# Fitting a nanobody to a helical site on a prophage protein

A surface that mixes acidic and hydrophobic side chains poses a chemical dilemma. A binder gains by covering the nonpolar groups, but pays for every carboxylate it removes from water without supplying a polar partner. The largely helical site on this target, a prophage protein, posed that problem for a 125-residue nanobody. Every structure and binding verdict here came from computation, not experiment.

Target sequence: MTEANLQRNNYEGLCLAPDSFANNIHDLLCAVVVLQMSDNDAIKRTGDEVLEFARCYAEAAAEKELSS

Starting nanobody: QVQLVESGGGSVQAGGSLRLSCAASGRTSNIVPMAWFRQAPGKERENVAVIGLVLGDTYYAESVKGRFTISRDNAKNTVYLQMNSLKPEDTAVYYCAARQIVVGPSGRLGLEDYWGQGTQVTVSS

Predicted structure:
């Protein structure tokens, strides 16, 4: 991850601004719920992956708000 | 947006080994798992192994447990499938797949699946 990426107000292509963050986190968590409800272990594990991605995204958003 | 290129397929005698590689290129951020699937002639495509790129957990189909190992290269967007103790029933086209978090046309997030072209594995008795 480059220094420029940290300065570009995004996490892995997702905007960190509060209104974008709220919409994106809603979408990610909805996906997690659907995936984790599956009977298929591989699909459930995708849900776990998206949840951890969402946690990291939220962490990045929180860090930006503290620095602004 | 993601291109997947498989390599390492070929012909081998039963009991032999092969190592498949899948290199991801293009916009590879936000890939959450990568996986290997296979499809034998006249059969449905089946999941063989999955590796989470965020948590690192692995999953294997029962038919390959103890014989196949999925792994990744941290410095490259490449996953591997080490196939040991190969059997004729492992003969198939092997596909690499990835699932990515993407921004859809509406601005809403979704999951997109990407597939490679496949690599033939033939195990002769």
């Amino acid at each position: 991850m480059t220094e420029a990426n940290l300065q570009r107000n995004n996490y892995e292509g997702l905007c960190l601004a509060p209104d974008s963050f709220a919409n994106n986190i809603h979408d990610l968590l909805c996906a997690v719920v659907v995936l984790q409800m599956s009977d298929n272990d591989a699909i459930k594990r995708t849900g776990d992956e998206v949840l951890e991605f969402a946690r990291c995204y939220a962490e990045a958003a929180a860090e930006k708000e503290l620095s602004s | 947006q993601v291109q997947l290129v498989e390599s390492g397929g070929g012909s081998v005698q039963a009991g032999g080994s092969l190592r498949l590689s899948c290199a991801a290129s293009g916009r590879t951020s936000n890939i959450v798992p990568m996986a290997w699937f296979r499809q034998a002639p006249g059969k449905e495509r089946e999941n063989v192994a999955v590796i989470g790129l965020v948590l690192g957990d692995t999953y294997y189909a029962e038919s390959v447990k103890g014989r196949f190992t999925i792994s990744r290269d941290n410095a490259k967007n490449t996953v591997y499938l080490q196939m040991n103790s190969l059997k004729p029933e492992d003969t198939a086209v092997y596909y690499c797949a990835a699932r990515q978090i993407v921004v859809g046309p509406s601005g809403r997030l979704g999951l997109e699946d990407y597939w490679g072209q496949g690599t033939q594995v033939t195990v002769s008795s």

Each mutant was built on and compared with the incumbent, the best design up to that point. All mutations were in the nanobody, whose three binding loops are called CDR1, CDR2 and CDR3.

## Val32Phe + Leu109Ile

Val32 in CDR1 grazed target Glu49, Val50 and Phe53. Leu109 in CDR3 lay against target Leu14, Asn24, Asp27 and Leu28, its backbone hydrogen-bonded to Asp27. The pair of mutations was predicted to destabilize the complex. No reliable binding arrangement emerged to show which was responsible, and the starting design remained the incumbent.

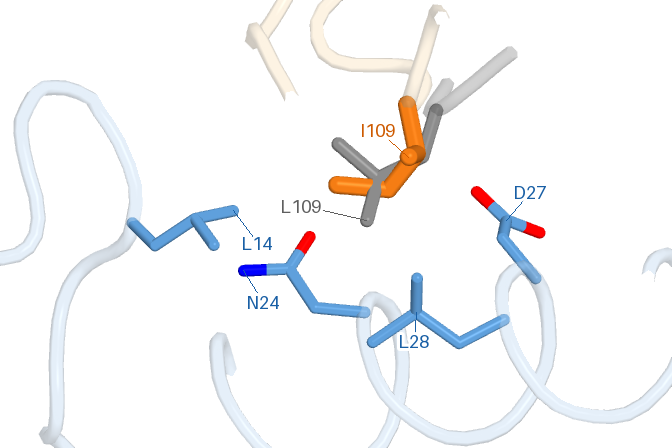
Leu109Ile near target Leu14, Asn24, Asp27 and Leu28, with the old side chain gray, the new one orange and target residues blue. In every panel, a dashed line is a polar contact in that particular model; the text goes by what most predictions agree on, which may be fewer bonds.

## Arg99Glu + Leu111Met

In CDR3, Arg99 only brushed target Leu35 and Thr46, while Leu111 rested on Leu35. This mutant was expected to bind about as strongly and was not kept. Glu99 skimmed target Thr46, and Met111 shifted to target Val50. Tolerance of a charge reversal suggested that the arginine had contributed little.

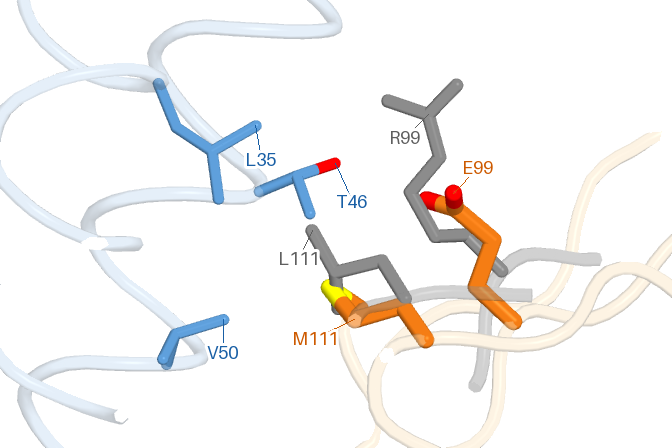
Arg99Glu + Leu111Met with target Leu35, Thr46 and Val50.

## Val32Lys

Lysine replaced Val32, which sat at the edge of target Glu49, Val50 and Phe53. With this mutation, predicted binding was far poorer. The complex could not be modelled confidently. A long, charged side chain may have been hard to house beside nonpolar groups, even with a glutamate nearby.

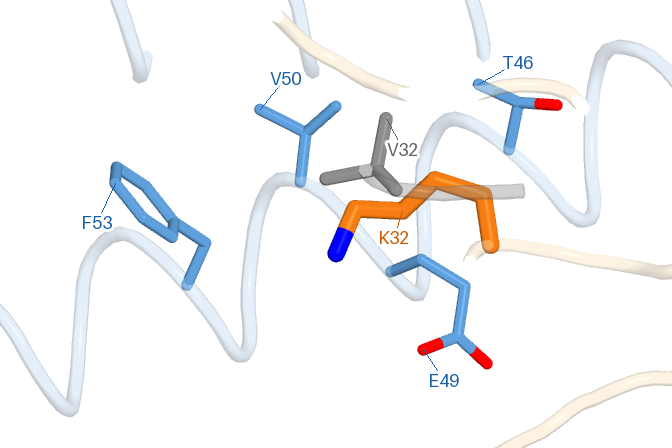
Val32Lys with target Thr46, Glu49, Val50 and Phe53.

## Val50Ala + Leu55Gln

In CDR2, nanobody Val50 made marginal contact with target Ala42. Leu55 lay across target Asp48, Glu49 and Glu52, with a backbone hydrogen bond to Glu49. The mutant's modelled grip tightened, and it became the incumbent.

Gln55 kept that bond and added others to target Glu49 and the backbone of Asp48. Ala50 grazed target Arg45, and nanobody Arg99 gained a hydrogen bond to target Thr46. An amide plausibly suited the acidic patch better than leucine, although neither mutation was tested alone.

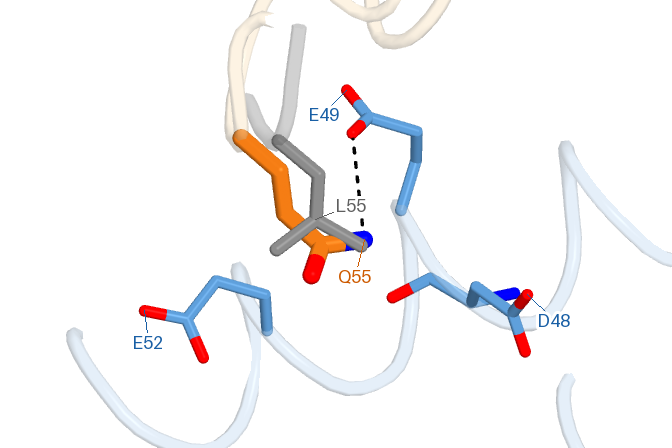
Leu55Gln with target Asp48, Glu49 and Glu52.

## Pro33Met + Leu109Val

Pro33 in CDR1 rested on target Thr46, and Leu109 spanned target Leu14, Asn24, Asp27 and Leu28. The computed outcome was a less stable complex. Met33 reached target Arg45 as well as Thr46, but the shorter Val109 lost target Leu14, and nanobody Asp57 came close to the like charge of target Glu49. Either mutation could have carried the cost.

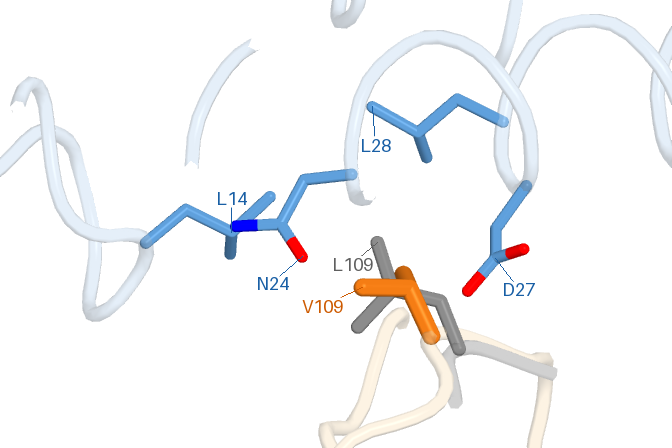
Leu109Val with target Leu14, Asn24, Asp27 and Leu28.

## Ala50Val + Arg99Trp

Nanobody Ala50 scarcely reached target Arg45, while Arg99 leaned on and hydrogen-bonded to target Thr46. This mutant was predicted to bind more strongly and became the incumbent, retaining Gln55.

Trp99 covered target Ala42 and Thr46, and the nanobody's restored Val50 and framework Phe37 also met Ala42. A nonpolar cluster around that small side chain probably outweighed the lost hydrogen bond, though this comparison could not divide the credit.

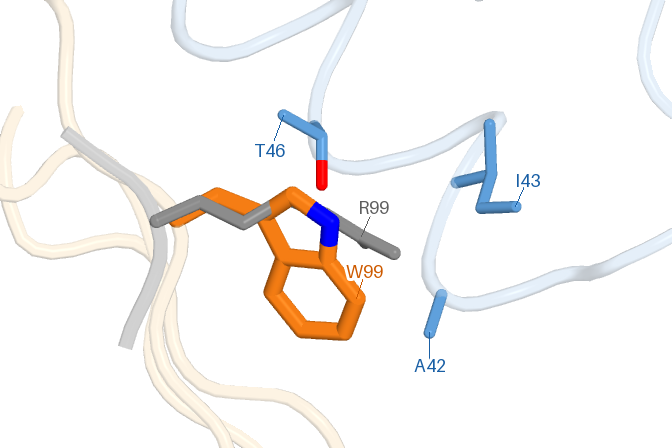
Arg99Trp with target Ala42, Ile43 and Thr46.

## Ile101Leu

Ile101 in CDR3 bridged target Leu28 and Phe53. With leucine there, binding was expected to be poorer. Leu101 kept both partners and added target Val50, but nanobody Trp99 lost target Ala42. Moving the side chain's branch point may have disturbed the loop's fit nearby.

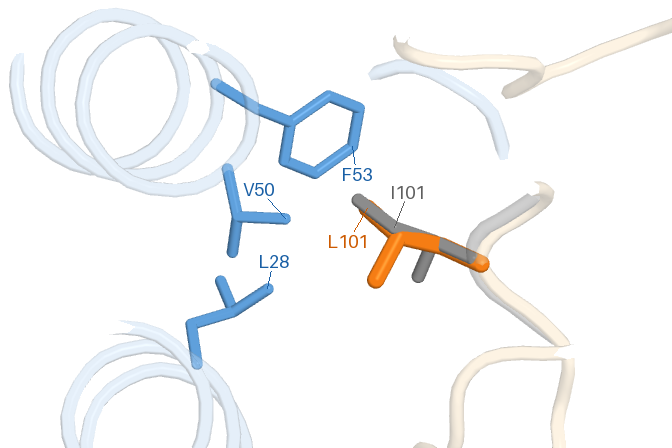
Ile101Leu with target Leu28, Val50 and Phe53.

## Ile101Tyr + Arg108Gly

Ile101 contacted target Leu28 and Phe53, while Arg108, also in CDR3, formed a salt bridge with target Asp27. The predicted grip loosened greatly, and no dependable structure was obtained. Tyrosine added bulk, and glycine removed a charge while freeing the backbone, so either could have hurt.

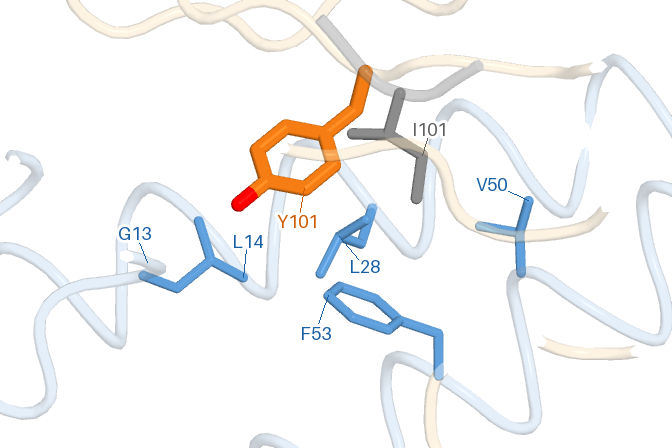
Ile101Tyr with target Leu14, Leu28, Val50 and Phe53.

## Asn30Asp + Val32Ser

In CDR1, Asn30 hydrogen-bonded to the backbone of target Glu12 and touched Phe53, while Val32 now rested on target Glu49. Together the mutations were predicted to destabilize the complex severely, leaving the nanobody's placement uncertain. Aspartate may have brought an unwelcome charge near target Glu12, or serine may have given up useful nonpolar contact.

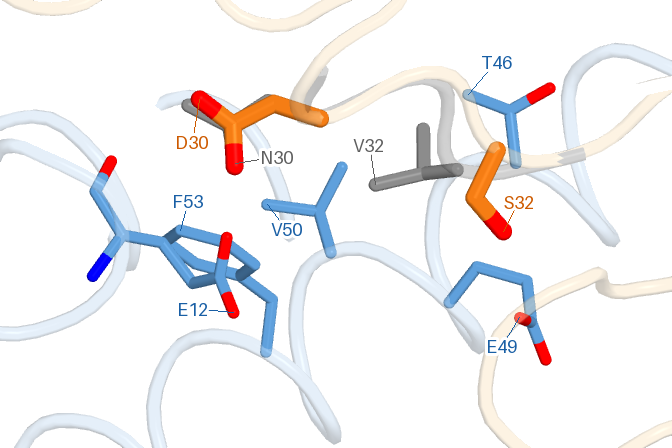
Asn30Asp + Val32Ser laid onto the incumbent's pose, with target Glu12, Glu49, Val50 and Phe53.

## Val32Leu

Val32, lying against target Glu49, was enlarged by one carbon. The mutant was computed to bind far less strongly. Leu32 touched target Glu49, Val50 and Phe53, but nanobody Gln55 lost its backbone-mediated hydrogen bonds with target Asp48 and Glu49, and nanobody Val54 no longer packed against Glu49. The extra bulk apparently gained local contact at the expense of CDR2.

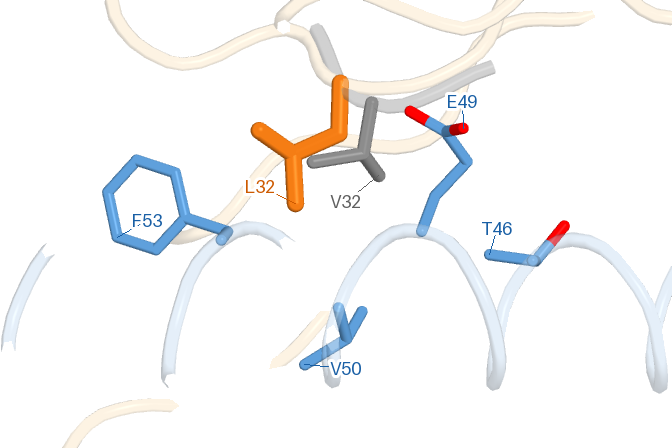
Val32Leu with target Thr46, Glu49, Val50 and Phe53.

## Trp99Phe

Trp99 covered target Ala42 and Thr46. With phenylalanine in its place, modelled binding was poorer. Phe99 retained only Thr46, and gains elsewhere, including a hydrogen bond from nanobody Tyr59 to target Asp41, did not compensate. The single ring seemed too small to span that turn of helix.

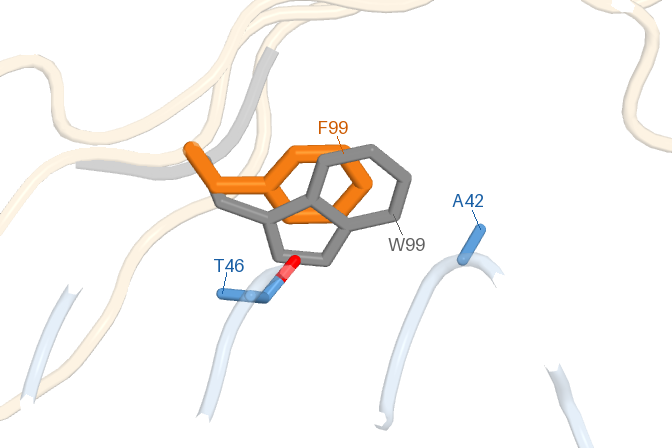
Trp99Phe with target Ala42 and Thr46.

## Ile101Trp + Arg108Val

Ile101 sat against target Leu28 and Phe53, and Arg108 paired with target Asp27. The mutant's computed grip loosened sharply, with no trustworthy model of its contacts. As with Ile101Tyr + Arg108Gly, possible crowding by an aromatic ring could not be separated from loss of the salt bridge.

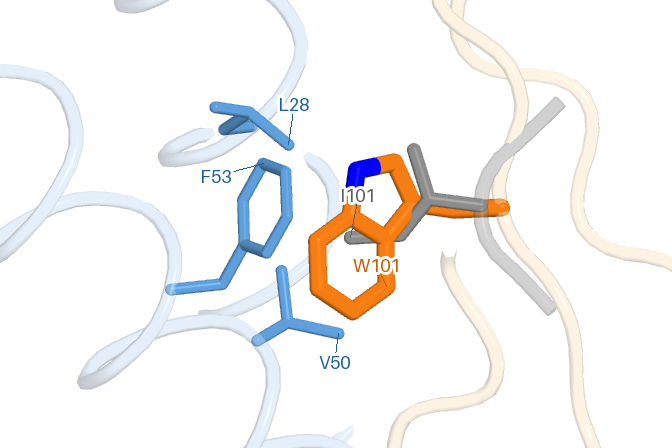
Ile101Trp laid onto the incumbent's pose, with target Leu28, Val50 and Phe53.

## Pro33Ile

In the incumbent, Pro33 touched target Thr46 and Glu49. Isoleucine was predicted to destabilize the complex. Ile33 kept both contacts and added target Arg45, but nanobody Trp99 lost target Ala42 and nanobody Leu111 lost target Thr46. A bulkier residue here may have nudged CDR3 out of place.

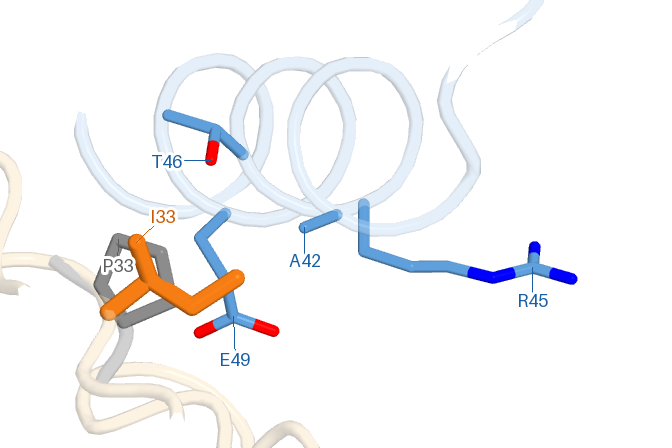
Pro33Ile with target Ala42, Arg45, Thr46 and Glu49.

## Gly52Asp

Gly52 in CDR2 lay just within reach of target Glu49. The aspartate mutant was expected to bind much less strongly. Asp52 put its carboxylate near that of Glu49, and nanobody Asn30, Pro33 and Val50 each lost packing against the target. Charge repulsion was the likely cause, perhaps compounded by adding a side chain where there had been none.

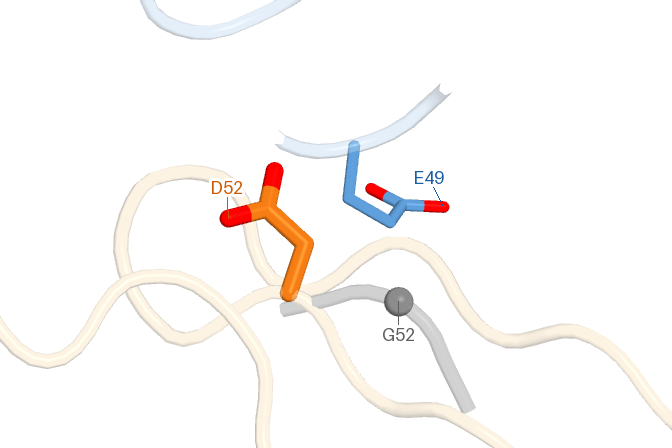
Gly52Asp with target Glu49.

## Pro33Ser

Pro33 contacted target Thr46 and Glu49 without hydrogen-bonding to either. With serine substituted, predicted binding was better, and this mutant became the incumbent. Ser33 stayed against target Thr46 and formed a hydrogen bond to it, although nanobody Leu111 lost contact with that threonine. A small polar residue seemed to suit Thr46 better than the bulkier isoleucine or methionine.

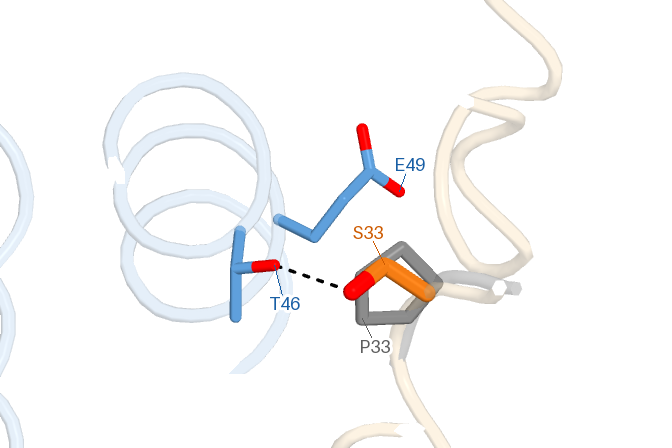
Pro33Ser with target Thr46 and Glu49.

## Leu111Lys

Leu111 in CDR3 rested on target Leu35. The lysine mutant's predicted grip loosened. Lys111 still touched Leu35, so the contacts did not explain the result. Holding a charge near a nonpolar surface may have been costly, a penalty the earlier methionine would have avoided.

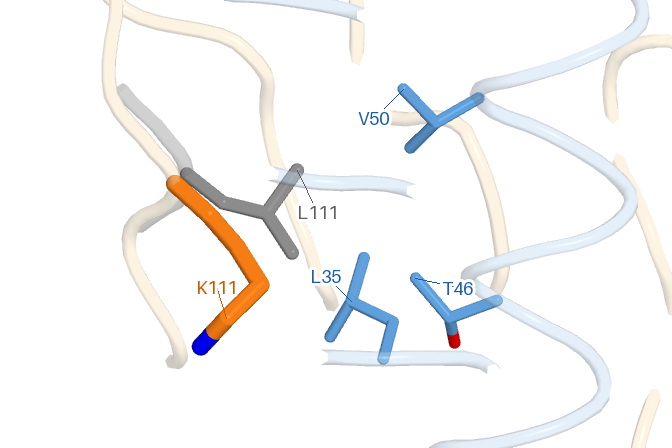
Leu111Lys with target Leu35, Thr46 and Val50.

## Trp99Arg

Trp99, lying over target Ala42 and Thr46, was returned to the original arginine. The computed outcome was a greatly destabilized complex. Arg99 reached only Thr46, and nanobody Val32, Ser33 and Phe37 each lost packing contact. This reversion isolated position 99, supporting the idea that tryptophan's broad ring helped seat its neighbours.

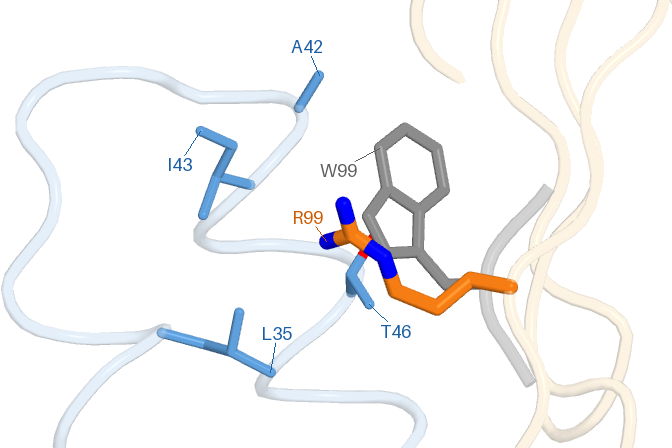
Trp99Arg with target Leu35, Ala42, Ile43 and Thr46.

## Gln55Arg

Gln55 hydrogen-bonded to target Glu49 and the backbone of Asp48, and touched Glu52. The arginine mutant was predicted to bind about as strongly, so glutamine stayed. Arg55 formed salt bridges with target Asp48 and Glu49 and kept its own backbone bond to Glu49. The ion pairs probably just repaid the lost hydrogen bonds and the cost of shedding water.

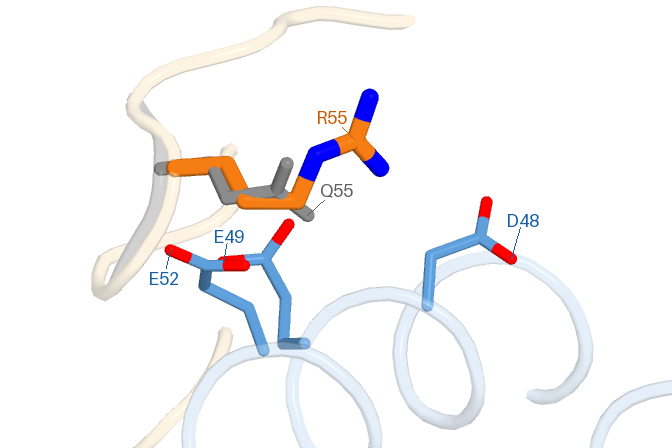
Gln55Arg with target Asp48, Glu49 and Glu52.

## Pro33Ser + Leu55Gln + Arg99Trp

The best design carried these three mutations, with nanobody position 50 back at valine. It was predicted to bind far better than the starting design, and its interface was modelled with confidence.

Final nanobody: QVQLVESGGGSVQAGGSLRLSCAASGRTSNIVSMAWFRQAPGKERENVAVIGLVQGDTYYAESVKGRFTISRDNAKNTVYLQMNSLKPEDTAVYYCAAWQIVVGPSGRLGLEDYWGQGTQVTVSS

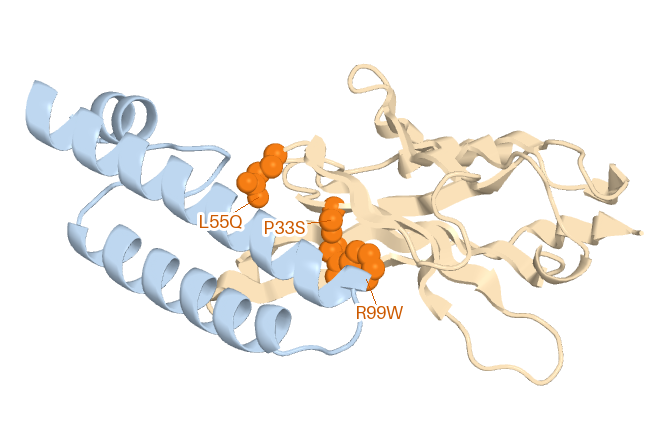
The whole final complex, with the target pale blue, the nanobody pale orange, and the side chains from Pro33Ser + Leu55Gln + Arg99Trp as orange spheres.

## What the target asked of a binder

At the acidic patch, the predictions favored hydrogen bonds to target Glu49 from the backbone of nanobody residues 53 to 55, with glutamine or arginine at 55 and glycine retained at 52. Around target Ala42 and Thr46, they favored tryptophan at nanobody position 99 and a small hydrogen-bonding serine at 33, with nanobody Phe37, Asn47 and Val50 enclosing Ala42.

On the nonpolar surface, the favored design kept Ile101 against target Leu28 and Phe53, and an uncharged, hydrophobic Leu111 against target Leu35. It also kept Leu109 against target Leu14 and Leu28, Arg108 paired with target Asp27, and Asn30 bonded to the backbone of target Glu12. Those three nanobody residues were changed only in double mutants, so their individual worth remained uncertain.

The predictions argued against replacing nanobody Val32, adding bulk at 33, or placing aspartate at 52 or lysine at 111. Extra local contact was a poor guide: Val32Leu, Pro33Ile and Ile101Leu each touched more of the target, yet each cost contacts elsewhere and weakened predicted binding.